# Shaping an antibody against the B5 domain

The target is the B5 domain of the phenylalanine–tRNA ligase beta subunit from Escherichia coli O157:H7. The site is mostly helical, mixing charged and hydrophobic side chains.

Target sequence: PKRATITLRRSKLDRLIGHHIADEQVTDILRRLGCEVTEGKDEWQAVAPSWRFDMEIEEDLVEEVARVYGYNNIPD

Starting antibody Fv: VH: QVQLQQWGAGLLKPSETLSLTCAVYGGSVSSYLWSWIRQPPGKGLEWIGEINPSGSTNYNPSLKSRVTMSVDTSKNQFSLKVSSVTAADTAVYFCARFGSLLVGSSVWGKGTTVTVSS VL: QSVLTQPPSASGTPGQRVSISCSGSSSNIGRNFVWWYQQLPGTAPKLLIFANNKRPSGVPDRFSGSKSGTSASLAISGLRSEDEADYYCAADDNSDDTLVFGTGTKVTVL

Predicted complex (target, then binder):
Amino acid sequence: PKRATITLRRSKLDRLIGHHIADEQVTDILRRLGCEVTEGKDEWQAVAPSWRFDMEIEEDLVEEVARVYGYNNIPD
Amino acid sequence: QVQLQQWGAGLLKPSETLSLTCAVYGGSVSSYLWSWIRQPPGKGLEWIGEINPSGSTNYNPSLKSRVTMSVDTSKNQFSLKVSSVTAADTAVYFCARFGSLLVGSSVWGKGTTVTVSS
Amino acid sequence: QSVLTQPPSASGTPGQRVSISCSGSSSNIGRNFVWWYQQLPGTAPKLLIFANNKRPSGVPDRFSGSKSGTSASLAISGLRSEDEADYYCAADDNSDDTLVFGTGTKVTVL
């Protein structure tokens, strides 16, 4: 199976999350999810693990970042 | 809980600059993405844009050339300016924090009626 | 510029079910979450449904959302007089990195 290559934009992440997550924290979350991550200017390029067929588009990555971040940093 | 109070001049002449301010209570302006939305009389909602606490903005392309948003962390406020107004800018303007994946609720100001007269 | 199309009106009698459609494209609803807002007369909008089908705390379970392809739907079961309001869908649009609202639906309780 092919590994999806996904561009995650800072603007999209901020809008859908509604909260700013530091760049290094986003990169860490993506790598802990098994992605190969290249940091860019206001974006990330992420190559998803071949077995994560639920990680195909930017929205999928945002959803995973939100889940991991929220789980570890949920406000009241 | 977060609450928003908004204010600004409600009556403008064409070519003037609309300036609105929104104060954040019960939370920090630095914690969330903030938005401005407008609604012309009898019409639907139109997204104007959004501002990240770092100062990064994203604007509706149809308005982008005339819109500026800013955040004042010392006052816990964020602001909207719309330059060169015309009658088409007559609307109720809302500041808001939209619902998001992490924050499953929204908070809106009560709205400011802005009228652009001849 | 992208537009999410809603019927201008919908109506029902108390107790009935009303559905509101929201039609978009592959660049918005097709690839992004759909949000629904309720706007009671003379008030600011209120989030009613987030992330396609989830309800914020305090929103009754008679409100439900769904999404299929490039379209979304809001359903109000057990219609009540207080449900008389304008309803707007919303979604991100990837083509120009914006947020777009639907055209709005006025629900009338007969």

All structures and outcomes here are computed rather than measured, so real binding may differ.

Each design modifies the best so far, called the reference. Numbering is sequential along each chain. Antibody residues are marked heavy or light, and unmarked residues belong to the target.

## 1. Light Asn94

Is it true that mutating light asparagine 94 to aspartate leaves binding unaffected? Yes, predicted binding is essentially unchanged.

A hydrogen bond to Lys12 becomes salt bridges with Arg9 and Lys12. However, the pose shifts and heavy Leu33 loses Arg15 and Gly18, perhaps cancelling the gain. The starting design remains the reference.

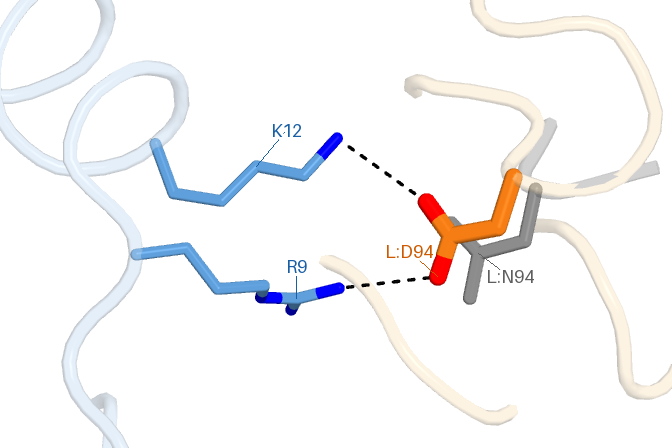
Light asparagine 94 (gray) to aspartate (orange), with target Arg9 and Lys12 (blue). Here and below, any dashes link polar atoms that lie close in one sampled model; the text counts only contacts that most of the models share.

## 2. Heavy Leu102

What would you anticipate from heavy leucine 102 to lysine? A steep decline in predicted binding.

Leucine rests against Ile17, Ala66 and Tyr69, a hydrophobic patch that probably accommodates a charge poorly. The mutant cannot be placed reliably, so its contacts are unknown.

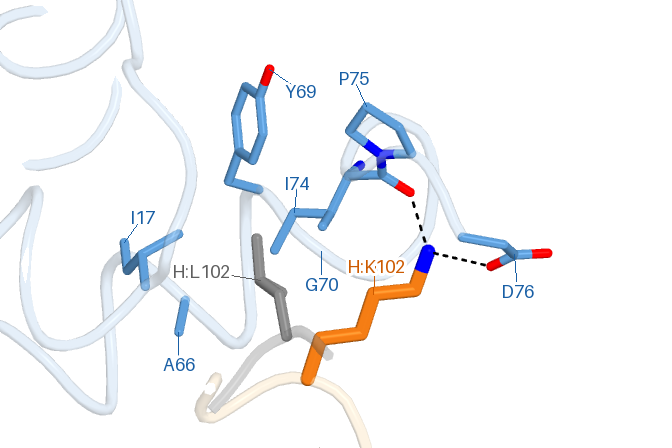
Heavy leucine 102 to lysine, with target Ile17, Ala66 and Tyr69.

## 3. Heavy Leu33, light Arg31 and light Asp92

Would heavy leucine 33 to glutamate, light arginine 31 to tyrosine and light aspartate 92 to asparagine together outcompete the reference? No, this design is predicted to lose.

In the reference, heavy Leu33 packs against Arg15, light Asp92 forms salt bridges with Lys12 and Arg15, and light Arg31 grazes Ile57 and Glu59. Removing those salt bridges may hurt, but the new pose is uncertain and no mutation is isolated.

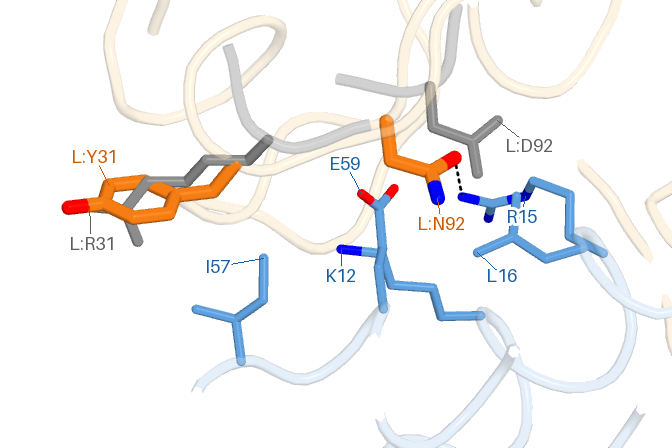
Light aspartate 92 to asparagine and arginine 31 to tyrosine, with target Lys12, Arg15, Ile57 and Glu59.

## 4. Light Asn32

Does light asparagine 32 to glycine leave binding unaffected? No, predicted binding rises, making this the reference.

Asparagine hydrogen-bonds to Lys12 and, through its backbone, to Glu59, whereas glycine makes no lasting contact. The contacts do not explain the gain, though glycine may let the loop settle more comfortably.

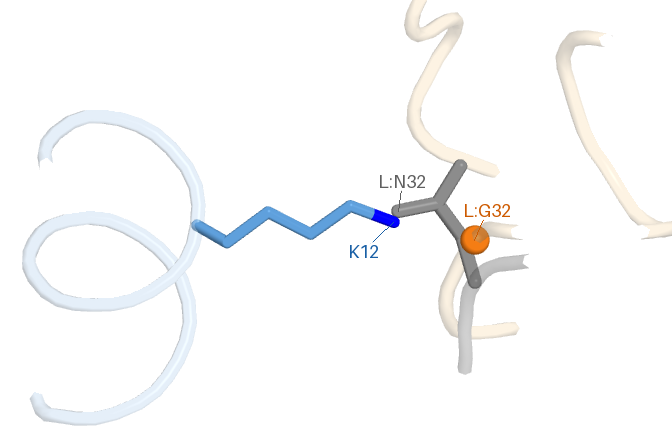
Light asparagine 32 to glycine, with target Lys12.

## 5. Heavy Ser31, Ser100 and Gly104

What would you expect from serine 31 to glutamate, serine 100 to isoleucine and glycine 104 to lysine, all in the heavy chain? Modelled binding improves, and all three carry forward.

Heavy Ile100 gives up serine's hydrogen bond to the Ile17 backbone but packs against both Ile17 and Gly18. Heavy Glu31 keeps a backbone hydrogen bond to His19, and heavy position 104 still makes no stable contact. Hydrophobic packing is a plausible cause, although this design cannot separate the three.

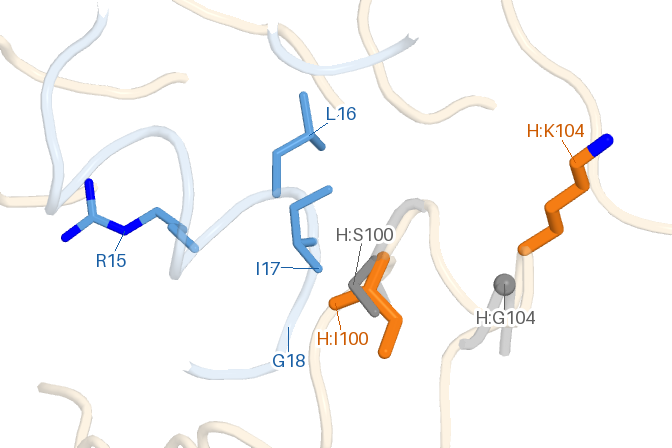
Heavy serine 100 to isoleucine and glycine 104 to lysine, with target Arg15 through Gly18.

## 6. Heavy Tyr32, light Asp92 and light Asn94

Would heavy tyrosine 32 to glycine, light aspartate 92 to glutamate and light asparagine 94 to aspartate beat the reference? No, predicted binding falls.

The new acids form salt bridges with Arg9, Lys12 and Arg15 between them, but light Asp94 sits near the similarly charged Glu58. As the pose shifts, heavy Gly32 gains a backbone bond with Gly18, heavy Leu33 loses its own, and heavy Ile100 leaves Ile17. These costs may outweigh the added charge pairs.

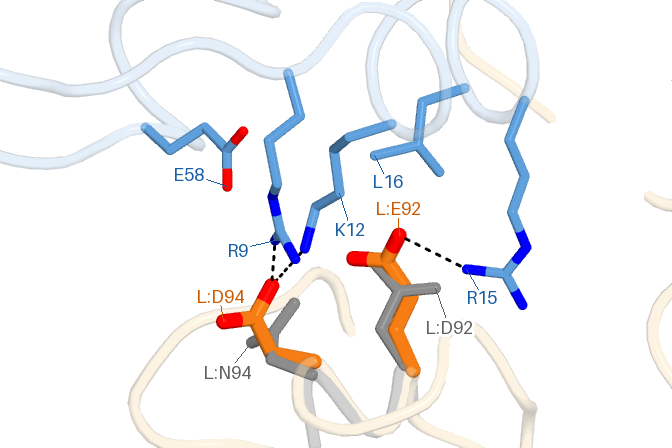
Light asparagine 94 to aspartate and aspartate 92 to glutamate, with target Arg9, Lys12, Arg15 and Glu58.

## 7. Heavy Ile100, light Phe33 and light Thr98

Is binding indifferent to heavy isoleucine 100 to phenylalanine, light phenylalanine 33 to aspartate and light threonine 98 to tryptophan? No, it is predicted to drop.

Heavy Phe100 still finds packing, along Arg15 to Ile17. Light position 33, however, trades contact with Leu16 and Glu59 for likely repulsion from Glu63, and light position 98 loses its backbone bond to Arg15. Any of the three could contribute.

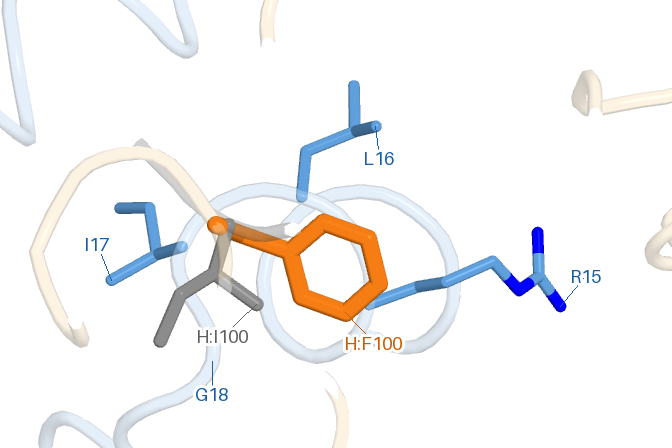
Heavy isoleucine 100 to phenylalanine, with target Arg15 through Gly18.

## 8. Light Asn94

If you tried light asparagine 94 to leucine, what would happen? Computed binding declines.

Leucine leans on Arg9 but cannot reproduce asparagine's hydrogen bonds to Arg9 and Lys12. This basic corner seems to prefer a polar partner.

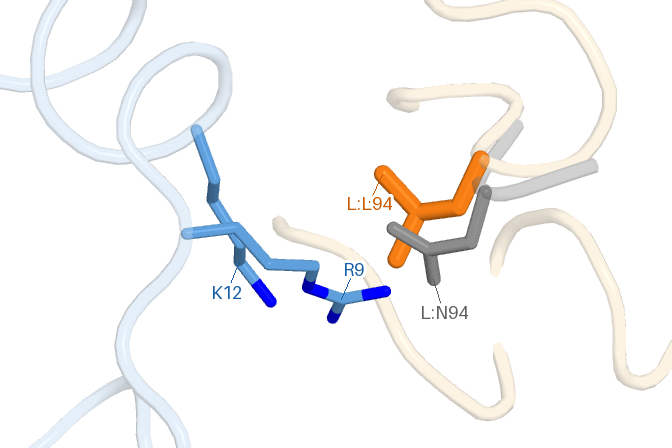
Light asparagine 94 to leucine, with target Arg9 and Lys12.

## 9. Light Asn94

Would light asparagine 94 to tryptophan outcompete the reference? No, it is expected to lose.

The large ring spreads across Lys12, Leu16, Glu58, Glu59 and Val62, but the hydrogen bond to Lys12 disappears. The pose also shifts, costing heavy Leu33 its Gly18 bond and heavy Leu101 its Leu16 packing. Local gains apparently come at the wider interface's expense.

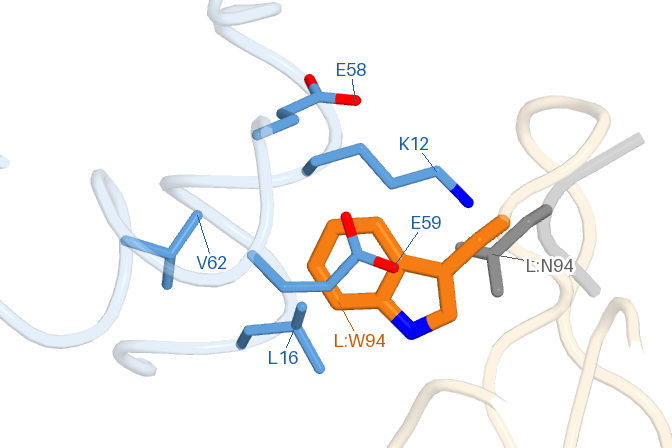
Light asparagine 94 to tryptophan, with target Lys12, Leu16, Glu58, Glu59 and Val62.

## 10. Heavy Ile100

Is it true that reverting heavy isoleucine 100 to serine makes no difference? No, modelled binding drops.

Serine regains its bond to the Ile17 backbone but stops packing against Gly18, while heavy Leu101 loses its Leu16 packing. This single reversal supports isoleucine as a contributor to design 5's gain.

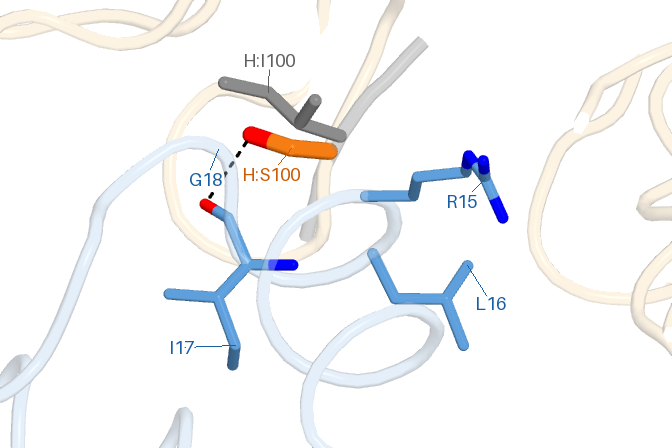
Heavy isoleucine 100 to serine, with target Arg15 through Gly18.

## 11. Heavy Ile100

What would you anticipate from heavy isoleucine 100 to threonine? Weaker predicted binding.

Branched like isoleucine, threonine keeps Ile17 and Gly18, reaches Leu16 and hydrogen-bonds to the Ile17 backbone. The cost may lie elsewhere, since heavy Leu33 loses its Gly18 bond and heavy Leu101 its Leu16 packing.

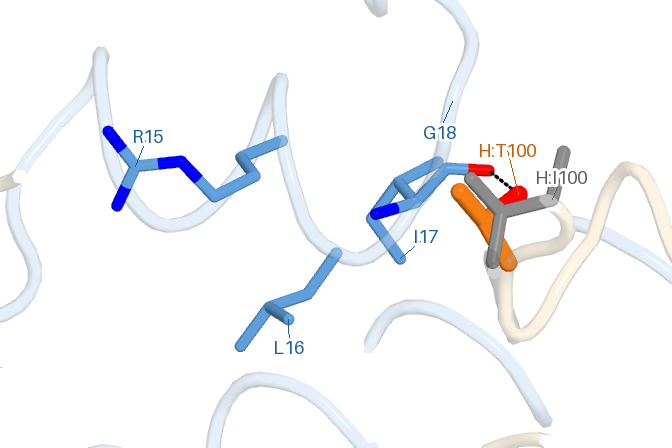
Heavy isoleucine 100 to threonine, with target Arg15 through Gly18.

## 12. Light Lys54

Would light lysine 54 to serine beat the reference? No, it is predicted to fall behind.

Lysine forms a salt bridge with Glu63, while the short, neutral serine finds no lasting partner. The pose shifts and heavy Ile100 loses Ile17, suggesting that this charge pair helps orient the antibody.

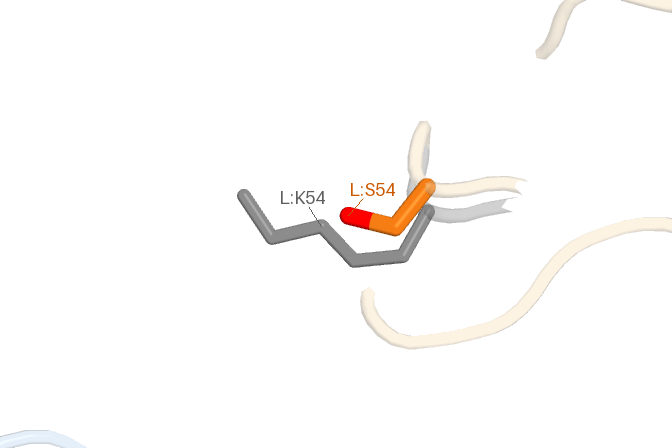
Light lysine 54 to serine, with no target residue near enough to show.

## 13. Heavy Glu50

Does heavy glutamate 50 to tyrosine leave binding as it is? No, computed binding drops.

Tyrosine lies against Arg15 but cannot replace glutamate's salt bridge to it. In the shifted pose, heavy Ile100 also loses Ile17 and Gly18. Both changes probably matter.

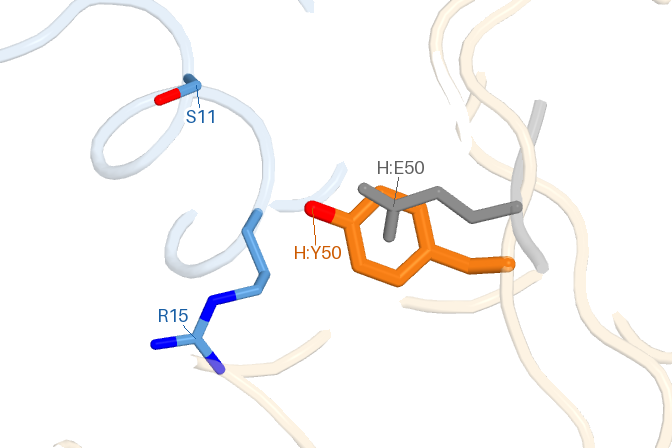
Heavy glutamate 50 to tyrosine, with target Ser11 and Arg15.

## 14. Light Thr98

What would you expect from light threonine 98 to aspartate? A decline in modelled binding.

Threonine's backbone hydrogen-bonds to Arg15, whereas aspartate only brushes that residue. Heavy Ile100 also loses Ile17 and Gly18, and heavy Leu102 loses Tyr69. The acid seems to disturb packing without earning a salt bridge.

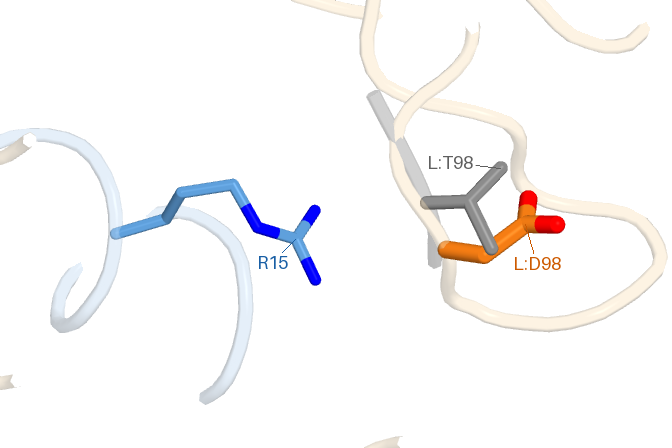
Light threonine 98 to aspartate, with target Arg15.

## 15. Light Leu99

Would light leucine 99 to tyrosine outcompete the reference? Yes, it is predicted to, and it becomes the reference.

Leucine hardly reaches Arg15, but tyrosine packs against it, plausibly because an aromatic ring suits arginine's flat, charged end. Heavy Glu50 also gains packing with Arg15, and light Arg31 forms a salt bridge with Glu59.

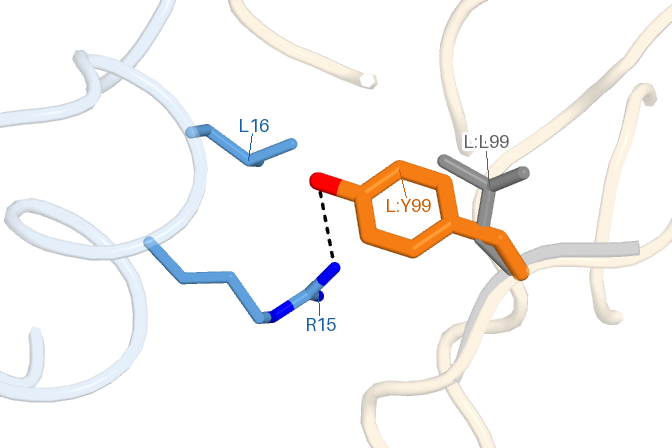
Light leucine 99 to tyrosine, with target Arg15 and Leu16.

## 16. Heavy Ile100, light Asn94 and light Tyr99

Is binding unaffected by heavy isoleucine 100 to serine, light asparagine 94 to aspartate and light tyrosine 99 to leucine? No, predicted binding falls sharply.

Heavy Ser100 replaces packing against Ile17 and Gly18 with hydrogen bonds to their backbones, and light Leu99 only skims Arg15. Light Asp94 pairs with Arg9 and Lys12 but approaches Glu58. Undoing two favorable mutations probably explains much of the loss.

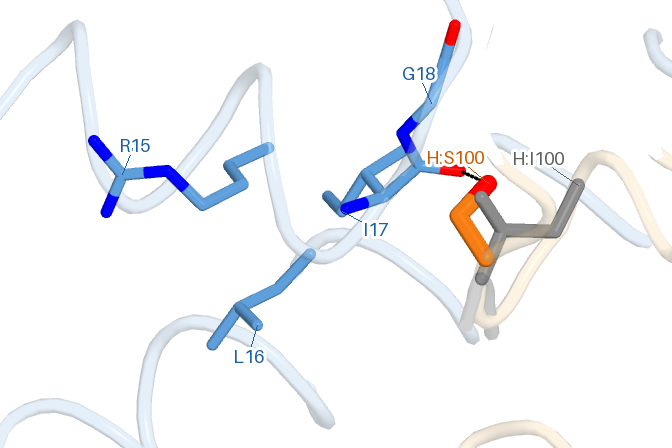
Heavy isoleucine 100 to serine, with target Arg15 through Gly18.

## What this target wants

Design 15 is the best overall, predicted to bind far better than the start, with moderate confidence in its interface. It carries heavy Glu31, Ile100 and Lys104, plus light Gly32 and Tyr99.

Final sequence: VH: QVQLQQWGAGLLKPSETLSLTCAVYGGSVSEYLWSWIRQPPGKGLEWIGEINPSGSTNYNPSLKSRVTMSVDTSKNQFSLKVSSVTAADTAVYFCARFGILLVKSSVWGKGTTVTVSS VL: QSVLTQPPSASGTPGQRVSISCSGSSSNIGRGFVWWYQQLPGTAPKLLIFANNKRPSGVPDRFSGSKSGTSASLAISGLRSEDEADYYCAADDNSDDTYVFGTGTKVTVL

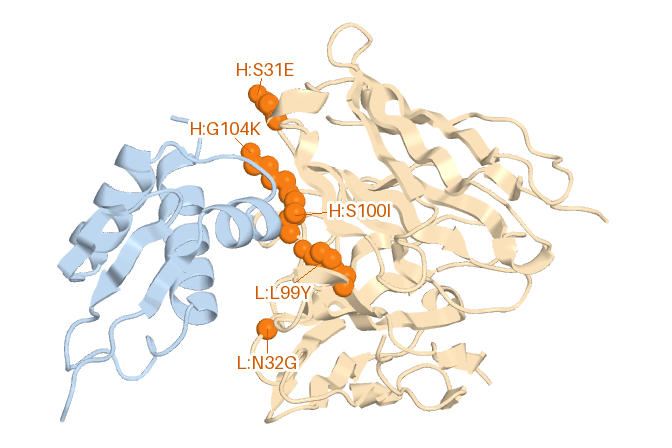
The final complex, with the target pale blue, the antibody pale orange and mutated side chains as orange spheres.

The predictions favor aliphatic side chains on the heavy chain: isoleucine at 100 against Ile17 and Gly18, leucine at 101 against Leu16, and leucine at 102 against Ala66, Tyr69 and Gly70. Heavy Leu33 adds a backbone bond with Gly18 that many weaker designs lose.

Around Arg15, they favor acids and an aromatic ring, supplied by heavy Glu50, light Asp97 and light Tyr99. They also favor a small polar residue at light 94 facing Lys12, glycine at light 32 and lysine retained at light 54, while light Arg31 and light Phe33 meet the helix bearing Glu59.

They argue against lysine at heavy 102, small polar residues at heavy 100, bulky hydrophobic residues at light 94, tyrosine at heavy 50 and aspartate at light 98. New contacts seem to count for little when they displace the heavy chain's hold on Leu16 through Gly18.